# Reading a nanobody interface on bacterial IMP dehydrogenase

A phenylalanine stands out at this site, sitting on a helix alongside a second phenylalanine, a histidine and a tyrosine. Charged residues flank this aromatic patch, and a strand with an available backbone edge lies nearby. The target is bacterial inosine-5'-monophosphate dehydrogenase, possibly just one domain of it, and the binder is a 122-residue nanobody.

Target sequence: MRVEDLMTQKVFTVEPSDMIDRVFFLLHYEKVRHLPVIEKGKVVGIVSDRDLYKALGPKSNSSSITAEGTTELHVLPKKVTHIMHRGVITVTTDTYASKAANLMAENKIGALPVVDAKNKLVGILSATDILKVFAKLEHANEKRVEKIANTHK

Starting nanobody: QVQLQESGGGLVQAGGSLRLSCAVSGSTVSSLIMGWYRQAPGKQREFVASIFPDGITLYRDSVKGRFTISRDNAKNTVYLQMNSLKPEDTAVYYCNAAKRARSRSARPDDYWGQGTQVTVSS

All structures here, and all gains, losses and ties, are computed rather than measured. Numbering runs sequentially along each chain, without an antibody scheme.

The phenylalanine in question is target Phe25, initially touched by nanobody Ile33 in CDR1 and Phe52 in CDR2. CDR2 also pairs with the strand spanning target Thr71 to Val75, while CDR3 reaches the loop around target Phe12. Each mutant is made from, and compared with, the best design so far, called the parent sequence.

## 1. F52L/R104I/R107H

F52L/R104I/R107H appears to compromise predicted binding. In the parent sequence, Phe52 rests against target Phe24 and Phe25. In CDR3, Arg104 touches target Lys10, and Arg107 forms salt bridges with target Glu15 and Asp18. The mutant cannot be placed reliably, so its contacts are unknown. Giving up an aromatic ring and those charge pairs together may be too costly.

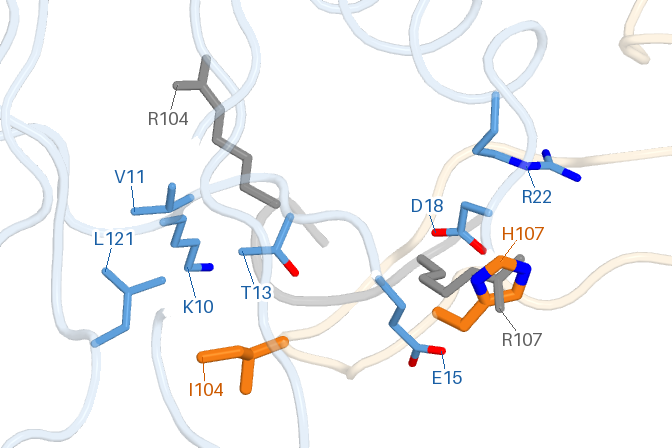
R104I and R107H laid onto the parent's pose near target Lys10, Glu15 and Asp18, with old side chains in gray, new ones in orange and target residues in blue. Throughout, dashed lines are the polar contacts of just the one model drawn; a bond that most other predictions lack is treated as absent in the text.

## 2. P53L/A101L/S103I

P53L/A101L/S103I is modelled as a weaker binder than the parent sequence. Pro53 in CDR2 normally leans on target Tyr29, while in CDR3 Ala101 sits against target Phe12 and Ser103 grazes it. No dependable binding mode emerges for the mutant. Three larger hydrophobic side chains might crowd these aromatics, or CDR2 might miss the proline's rigidity.

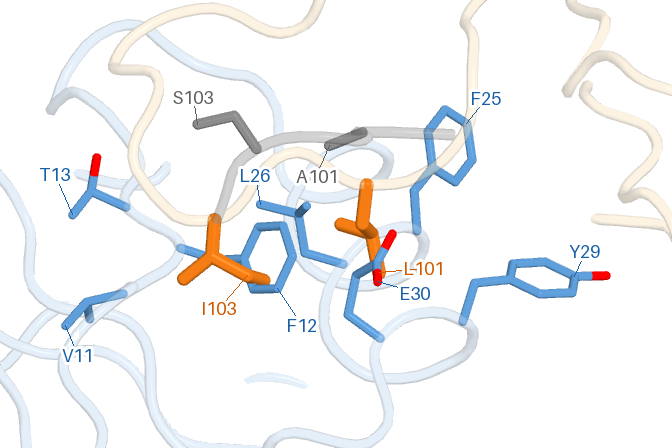
A101L and S103I overlaid on the parent's pose, with target Phe12, Phe25 and Tyr29.

## 3. T57K/Y59H/A106L

T57K/Y59H/A106L versus the parent sequence: stronger in the prediction. CDR2 positions 57 and 59 keep their backbone hydrogen bonds to target Thr71, Leu73 and Val75, as main-chain pairing can survive a change of side chain. His59 adds a hydrogen bond to target Glu72.

In CDR3, Ala106 only skimmed target Phe12, whereas leucine reaches both Phe12 and Lys10. Nanobody Arg100 also gains contact with target Glu30. Any of these could contribute, and all three substitutions are carried forward.

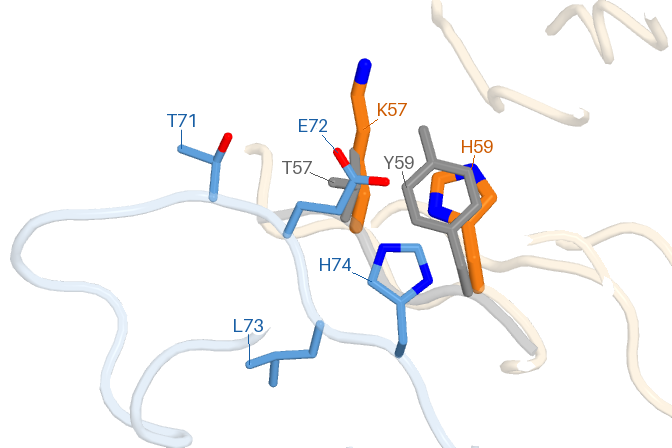
Y59H and T57K beside target Thr71, Glu72, Leu73 and His74.

## 4. F52L/R100K/L106V

F52L/R100K/L106V appears to reduce computed binding. Leu52 still meets target Phe24 and Phe25 and adds Tyr29. In CDR3, Lys100 touches target Phe25 and Glu30, but lacks the arginine's Tyr29 contact and Glu30 salt bridge. The shorter Val106 lets go of target Lys10 and Phe12 and merely brushes Thr13. The CDR3 losses are plausible causes, although Leu52 cannot be cleared.

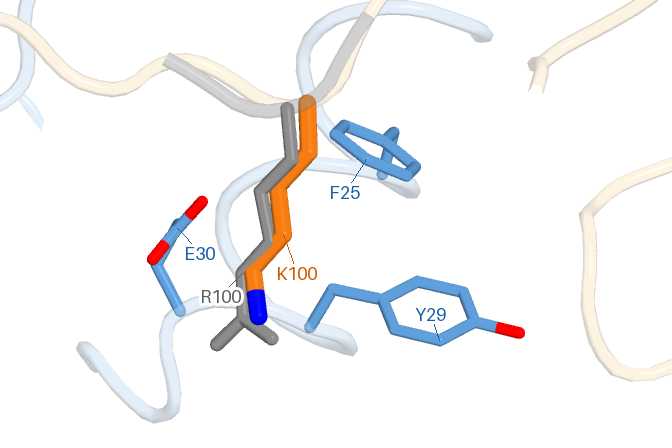
R100K with target Phe25, Tyr29 and Glu30.

## 5. F52L

F52L alone is expected to bind more weakly than the parent sequence. Phenylalanine spans target Phe24 and Phe25, but here leucine holds only Phe25, and nanobody Leu58 loses target Leu73. All three mutants carrying Leu52 fall behind, and this one isolates the effect. A broad, flat ring probably fits the aromatic helix face better than a branched side chain, even when leucine reaches the same neighbors.

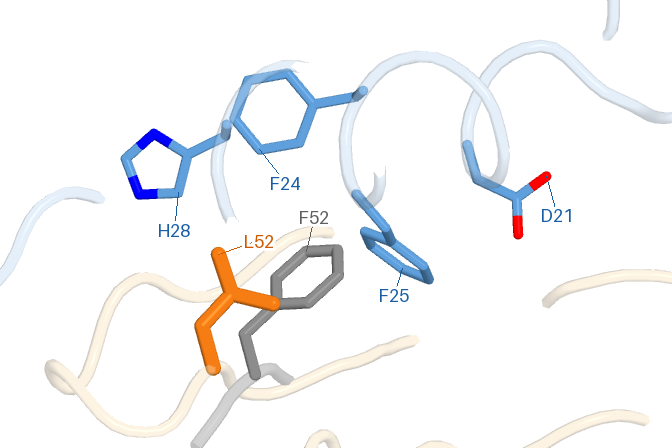
F52L among target Asp21, Phe24, Phe25 and His28.

## 6. S50D/H59Y/D110I

S50D/H59Y/D110I against the parent sequence: predicted weaker. The model finds no convincing placement for it. Ser50 in CDR2 lies at the edge of target Asp21, so an aspartate there could bring two negative charges together. The mutant also removes His59, which hydrogen bonds to target Glu72, and CDR3's Asp110, which pairs with target Arg22. Their separate effects are unresolved.

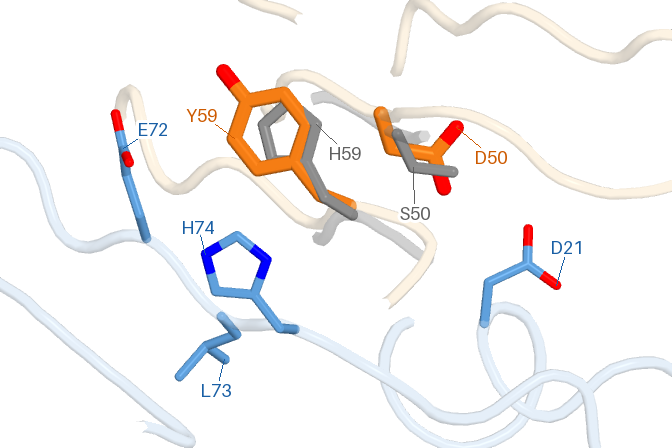
H59Y and S50D with target Asp21, Glu72, Leu73 and His74.

## 7. S50G/G55E/L58N

S50G/G55E/L58N appears to compromise binding severely in the model, and its pose is uncertain. In the parent's CDR2, Ser50 and Gly55 make only glancing contact with target Asp21 and Thr71, respectively. Leu58 is well surrounded by target Asp21, Phe24, Leu73 and Val75. A polar asparagine in that largely hydrophobic spot is the obvious suspect, though moving glycines around could also disturb the loop.

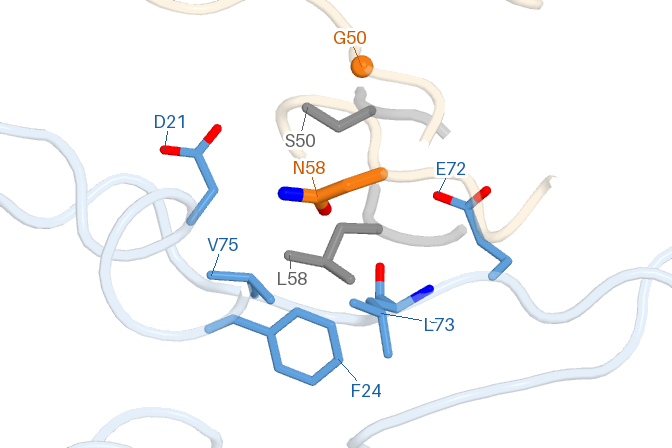
L58N and S50G near target Asp21, Phe24, Leu73 and Val75.

## 8. L58M/R104K/P108R

L58M/R104K/P108R is predicted to bind about as well as the parent sequence, which stays in place. Met58 keeps the leucine's neighbors, suggesting that another flexible hydrophobic side chain can serve there. Position 104 goes from no stable contact to a light touch on target Gln9 through Val11. In CDR3, Pro108 lay against target Phe25, while Arg108 meets target Arg22, where like charges may offset any benefit from packing.

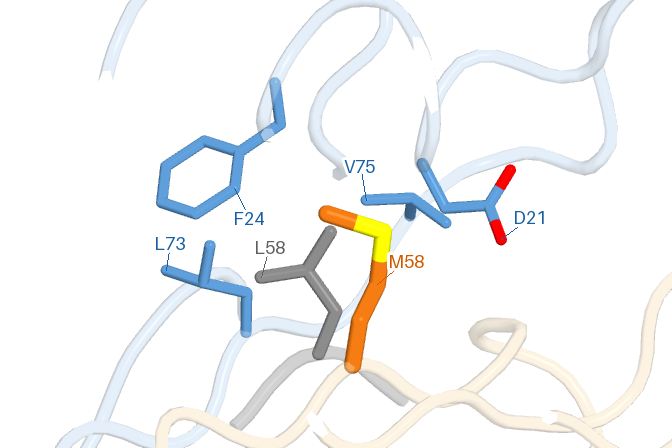
L58M with target Asp21, Phe24, Leu73 and Val75.

## 9. G55Y

G55Y versus the parent sequence: computed to be weaker. Glycine hardly touches target Thr71, and tyrosine adds real contact with target Thr70. However, nanobody His59 loses both its packing and its hydrogen bond with target Glu72. Glycine permits backbone angles that other residues find costly, so the substitution may shift CDR2 along the target strand. An added contact can come at a net cost.

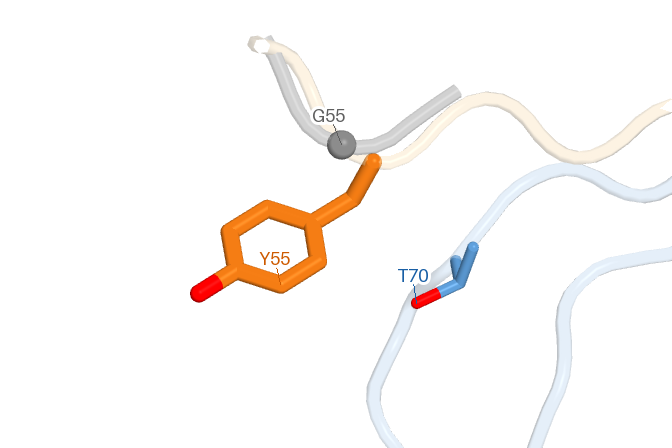
G55Y next to target Thr70.

## 10. V29F/I33V/A98K

V29F/I33V/A98K appears to boost predicted binding. Ala98, at the base of CDR3, barely reached target Arg22. Lysine lays its chain against target Phe25 and forms a salt bridge with Asp21. In CDR1, the smaller Val33 keeps target Phe25 and adds Tyr29, while position 29 has no steady target contact before or after.

The nanobody's Ser31 backbone now hydrogen bonds to target Tyr29, and Phe52 reaches target His28. Together these suggest a closer fit along the helix, though no substitution is isolated. All three join the parent sequence.

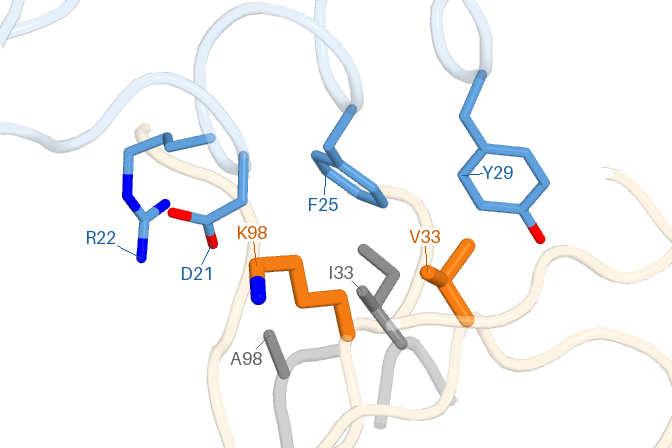
I33V and A98K with target Asp21, Arg22, Phe25 and Tyr29.

## 11. V33I/K98A/P108S

V33I/K98A/P108S is modelled as a much weaker binder than the parent sequence. Ile33 loses target Tyr29, Ala98 loses target Asp21 and Phe25, and the new contacts of nanobody Ser31 and Phe52 disappear. Ser108 also abandons the proline's packing on target Phe12 and Leu26. Phe29 is still present, which supports a role for Val33 or Lys98 in the previous gain, but the simultaneous proline substitution clouds the comparison.

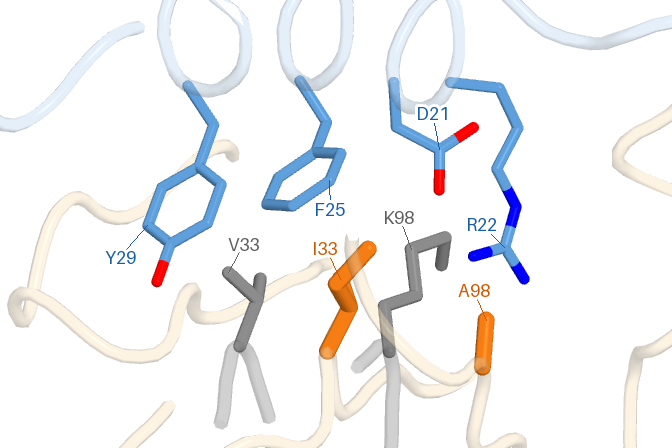
V33I and K98A beside target Asp21, Arg22, Phe25 and Tyr29.

## 12. R107Y

R107Y against the parent sequence: roughly equivalent in the prediction, so arginine stays. Arg107 forms salt bridges with target Glu15 and Asp18 but sits near the like-charged target Arg22. Tyrosine instead hydrogen bonds to Asp18 and Arg22 and lies against the latter. On this mixed-charge surface, losing attraction and relieving repulsion may about cancel.

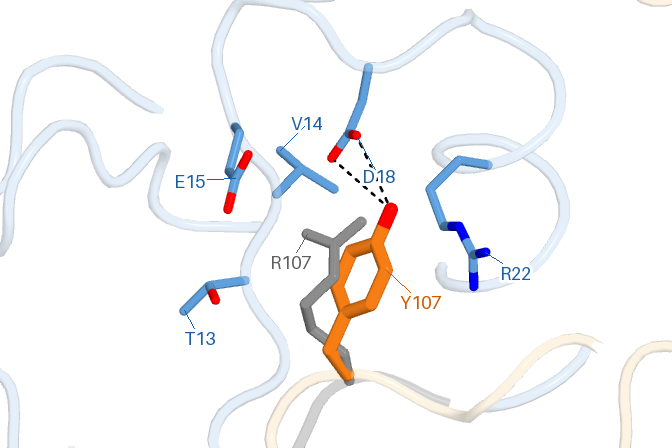
R107Y with target Glu15, Asp18 and Arg22.

## 13. L32R/G55N/R104L

L32R/G55N/R104L appears to damage computed binding badly, leaving no trustworthy pose. The parent's contacts do little to explain it. Leu32 in CDR1 has no steady partner, Gly55 skims target Thr70 and Thr71, and Arg104 skims target Val11 and Phe12. Altered loop shape is one possibility, in keeping with the other Gly55 replacements.

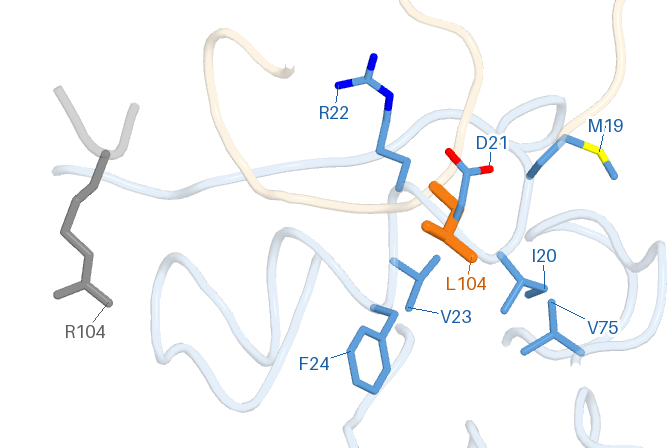
R104L superimposed on the parent's pose, with target Met19 through Phe24 and Val75.

## 14. D54L/L106M/P108G

D54L/L106M/P108G is expected to be about as effective a binder as the parent sequence, and is not carried forward. Leu54 gives up the aspartate's hydrogen bond to target His28, and Gly108 loses the proline's contacts with target Phe12 and Leu26. Meanwhile Met106 settles against target Lys10 and Val11 and makes a backbone hydrogen bond with Thr13, where Leu106 had only slight contacts. A rearranged CDR3 may be compensating for the losses.

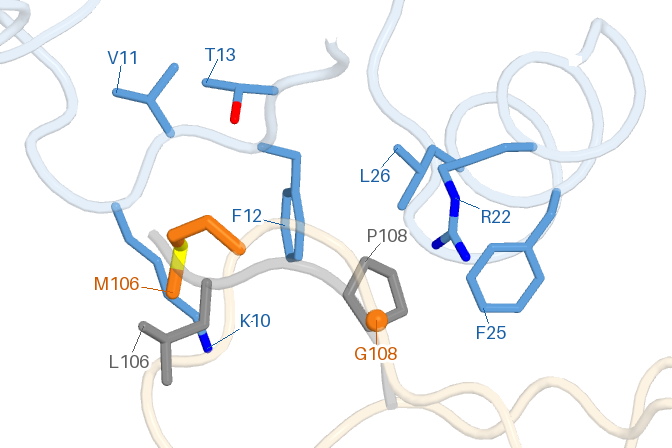
L106M and P108G near target Lys10 through Thr13, Arg22, Phe25 and Leu26.

## 15. R100Y/R104Y/L106I

R100Y/R104Y/L106I versus the parent sequence: predicted far weaker. Tyr100 hydrogen bonds to target Glu30 but loses the salt bridge and the contact with target Tyr29. Tyr104 finds no stable partner, although Ile106 does meet target Phe12. Nanobody Ala101 loses both target Phe12 and its backbone hydrogen bond to Glu30, suggesting that this stretch of CDR3 has been pushed out of position.

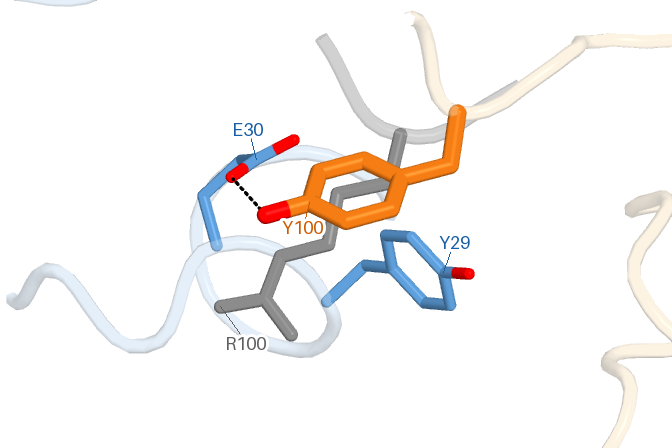
R100Y beside target Tyr29 and Glu30.

## 16. R100H

R100H appears to improve binding in the model. Histidine keeps the arginine's packing against target Tyr29 and replaces the Glu30 salt bridge with a hydrogen bond. Nanobody Leu58 picks up target Val75, while Lys98 loses its salt bridge to target Asp21, so more charge pairs need not mean a better design.

The compact ring probably suits the end of the helix. It retains Tyr29, which the mutants with lysine or tyrosine here both lost. His100 enters the parent sequence.

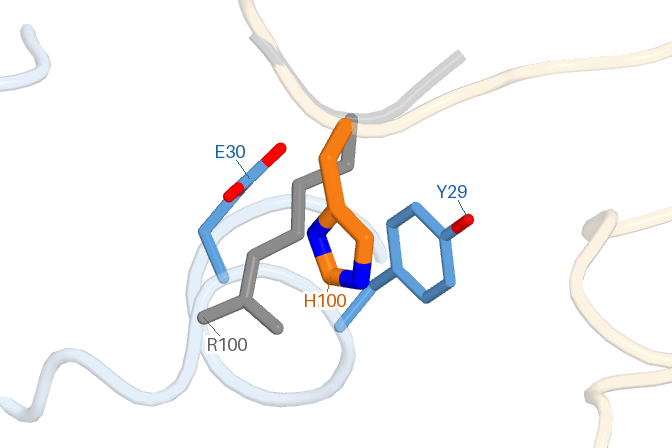
R100H with target Tyr29 and Glu30.

## 17. H59Y/K99N/D110E

H59Y/K99N/D110E is predicted to be a stronger binder than the parent sequence, and all three substitutions are kept. In CDR3, Lys99 only brushed the helix, whereas Asn99 hydrogen bonds to target Tyr29, and His100 now also packs against target Glu30. Position 110 has no steady contact in either form. Tyr59 preserves the strand pairing without histidine's hydrogen bond to target Glu72, so that bond seems dispensable here. Asn99 is an appealing explanation, but it is not tested alone.

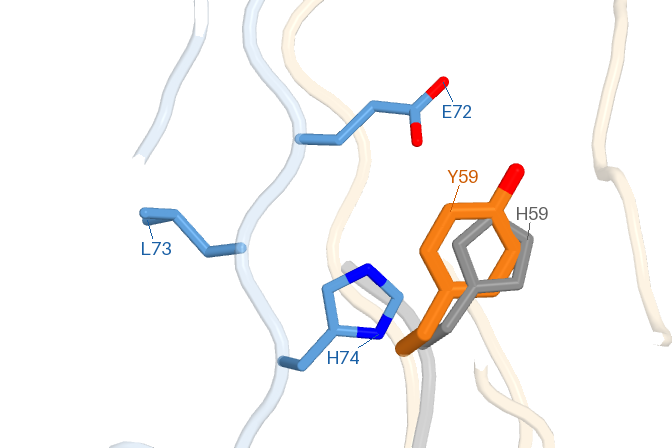
H59Y alongside target Glu72, Leu73 and His74.

## What the predictions favor

Mutant 17 is the best design overall, with a confidently modelled interface and far better predicted binding than the start. Its net substitutions are V29F/I33V/T57K/A98K/K99N/R100H/A106L/D110E.

Final nanobody: QVQLQESGGGLVQAGGSLRLSCAVSGSTFSSLVMGWYRQAPGKQREFVASIFPDGIKLYRDSVKGRFTISRDNAKNTVYLQMNSLKPEDTAVYYCNAKNHARSRSLRPDEYWGQGTQVTVSS

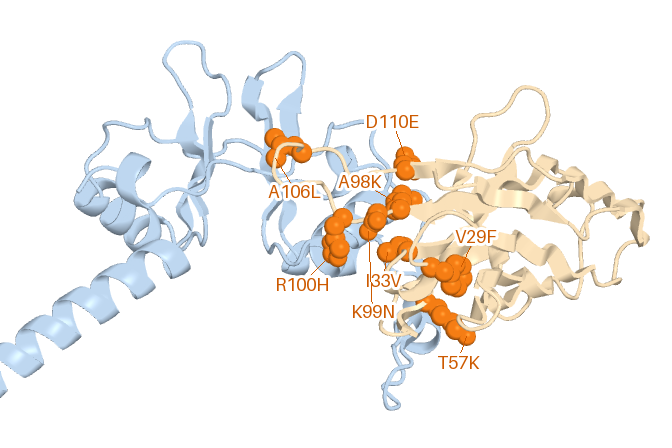
The final complex, with the target in pale blue, the nanobody in pale orange and side chains that differ from the start as orange spheres.

The predictions favor close coverage of target Phe24, Phe25, His28 and Tyr29. On the nanobody, that means an aromatic ring at 52 and a compact polar ring at 100, reaching target Tyr29 and Glu30. Both preferences rest on single substitutions. Small hydrophobic Val33, long-chained Lys98 and hydrogen-bonding Asn99 complete the patch, with support only from combinations.

Along the target strand, the favored designs keep backbone pairing through nanobody positions 57, 59 and 61. They have leucine or methionine at 58, histidine or tyrosine at 59, and the flexible glycine at 55. Framework Tyr37 and Phe47 meet target Asp21 in both the starting and final designs, but are never varied. Nanobody positions 106 to 108 look more adaptable.

The computed results argue most directly against leucine at 52 and a bulky replacement for Gly55. More tentatively, they discourage a polar side chain at 58, an acid at 50 facing target Asp21, and substitutions that pull position 100 away from target Tyr29.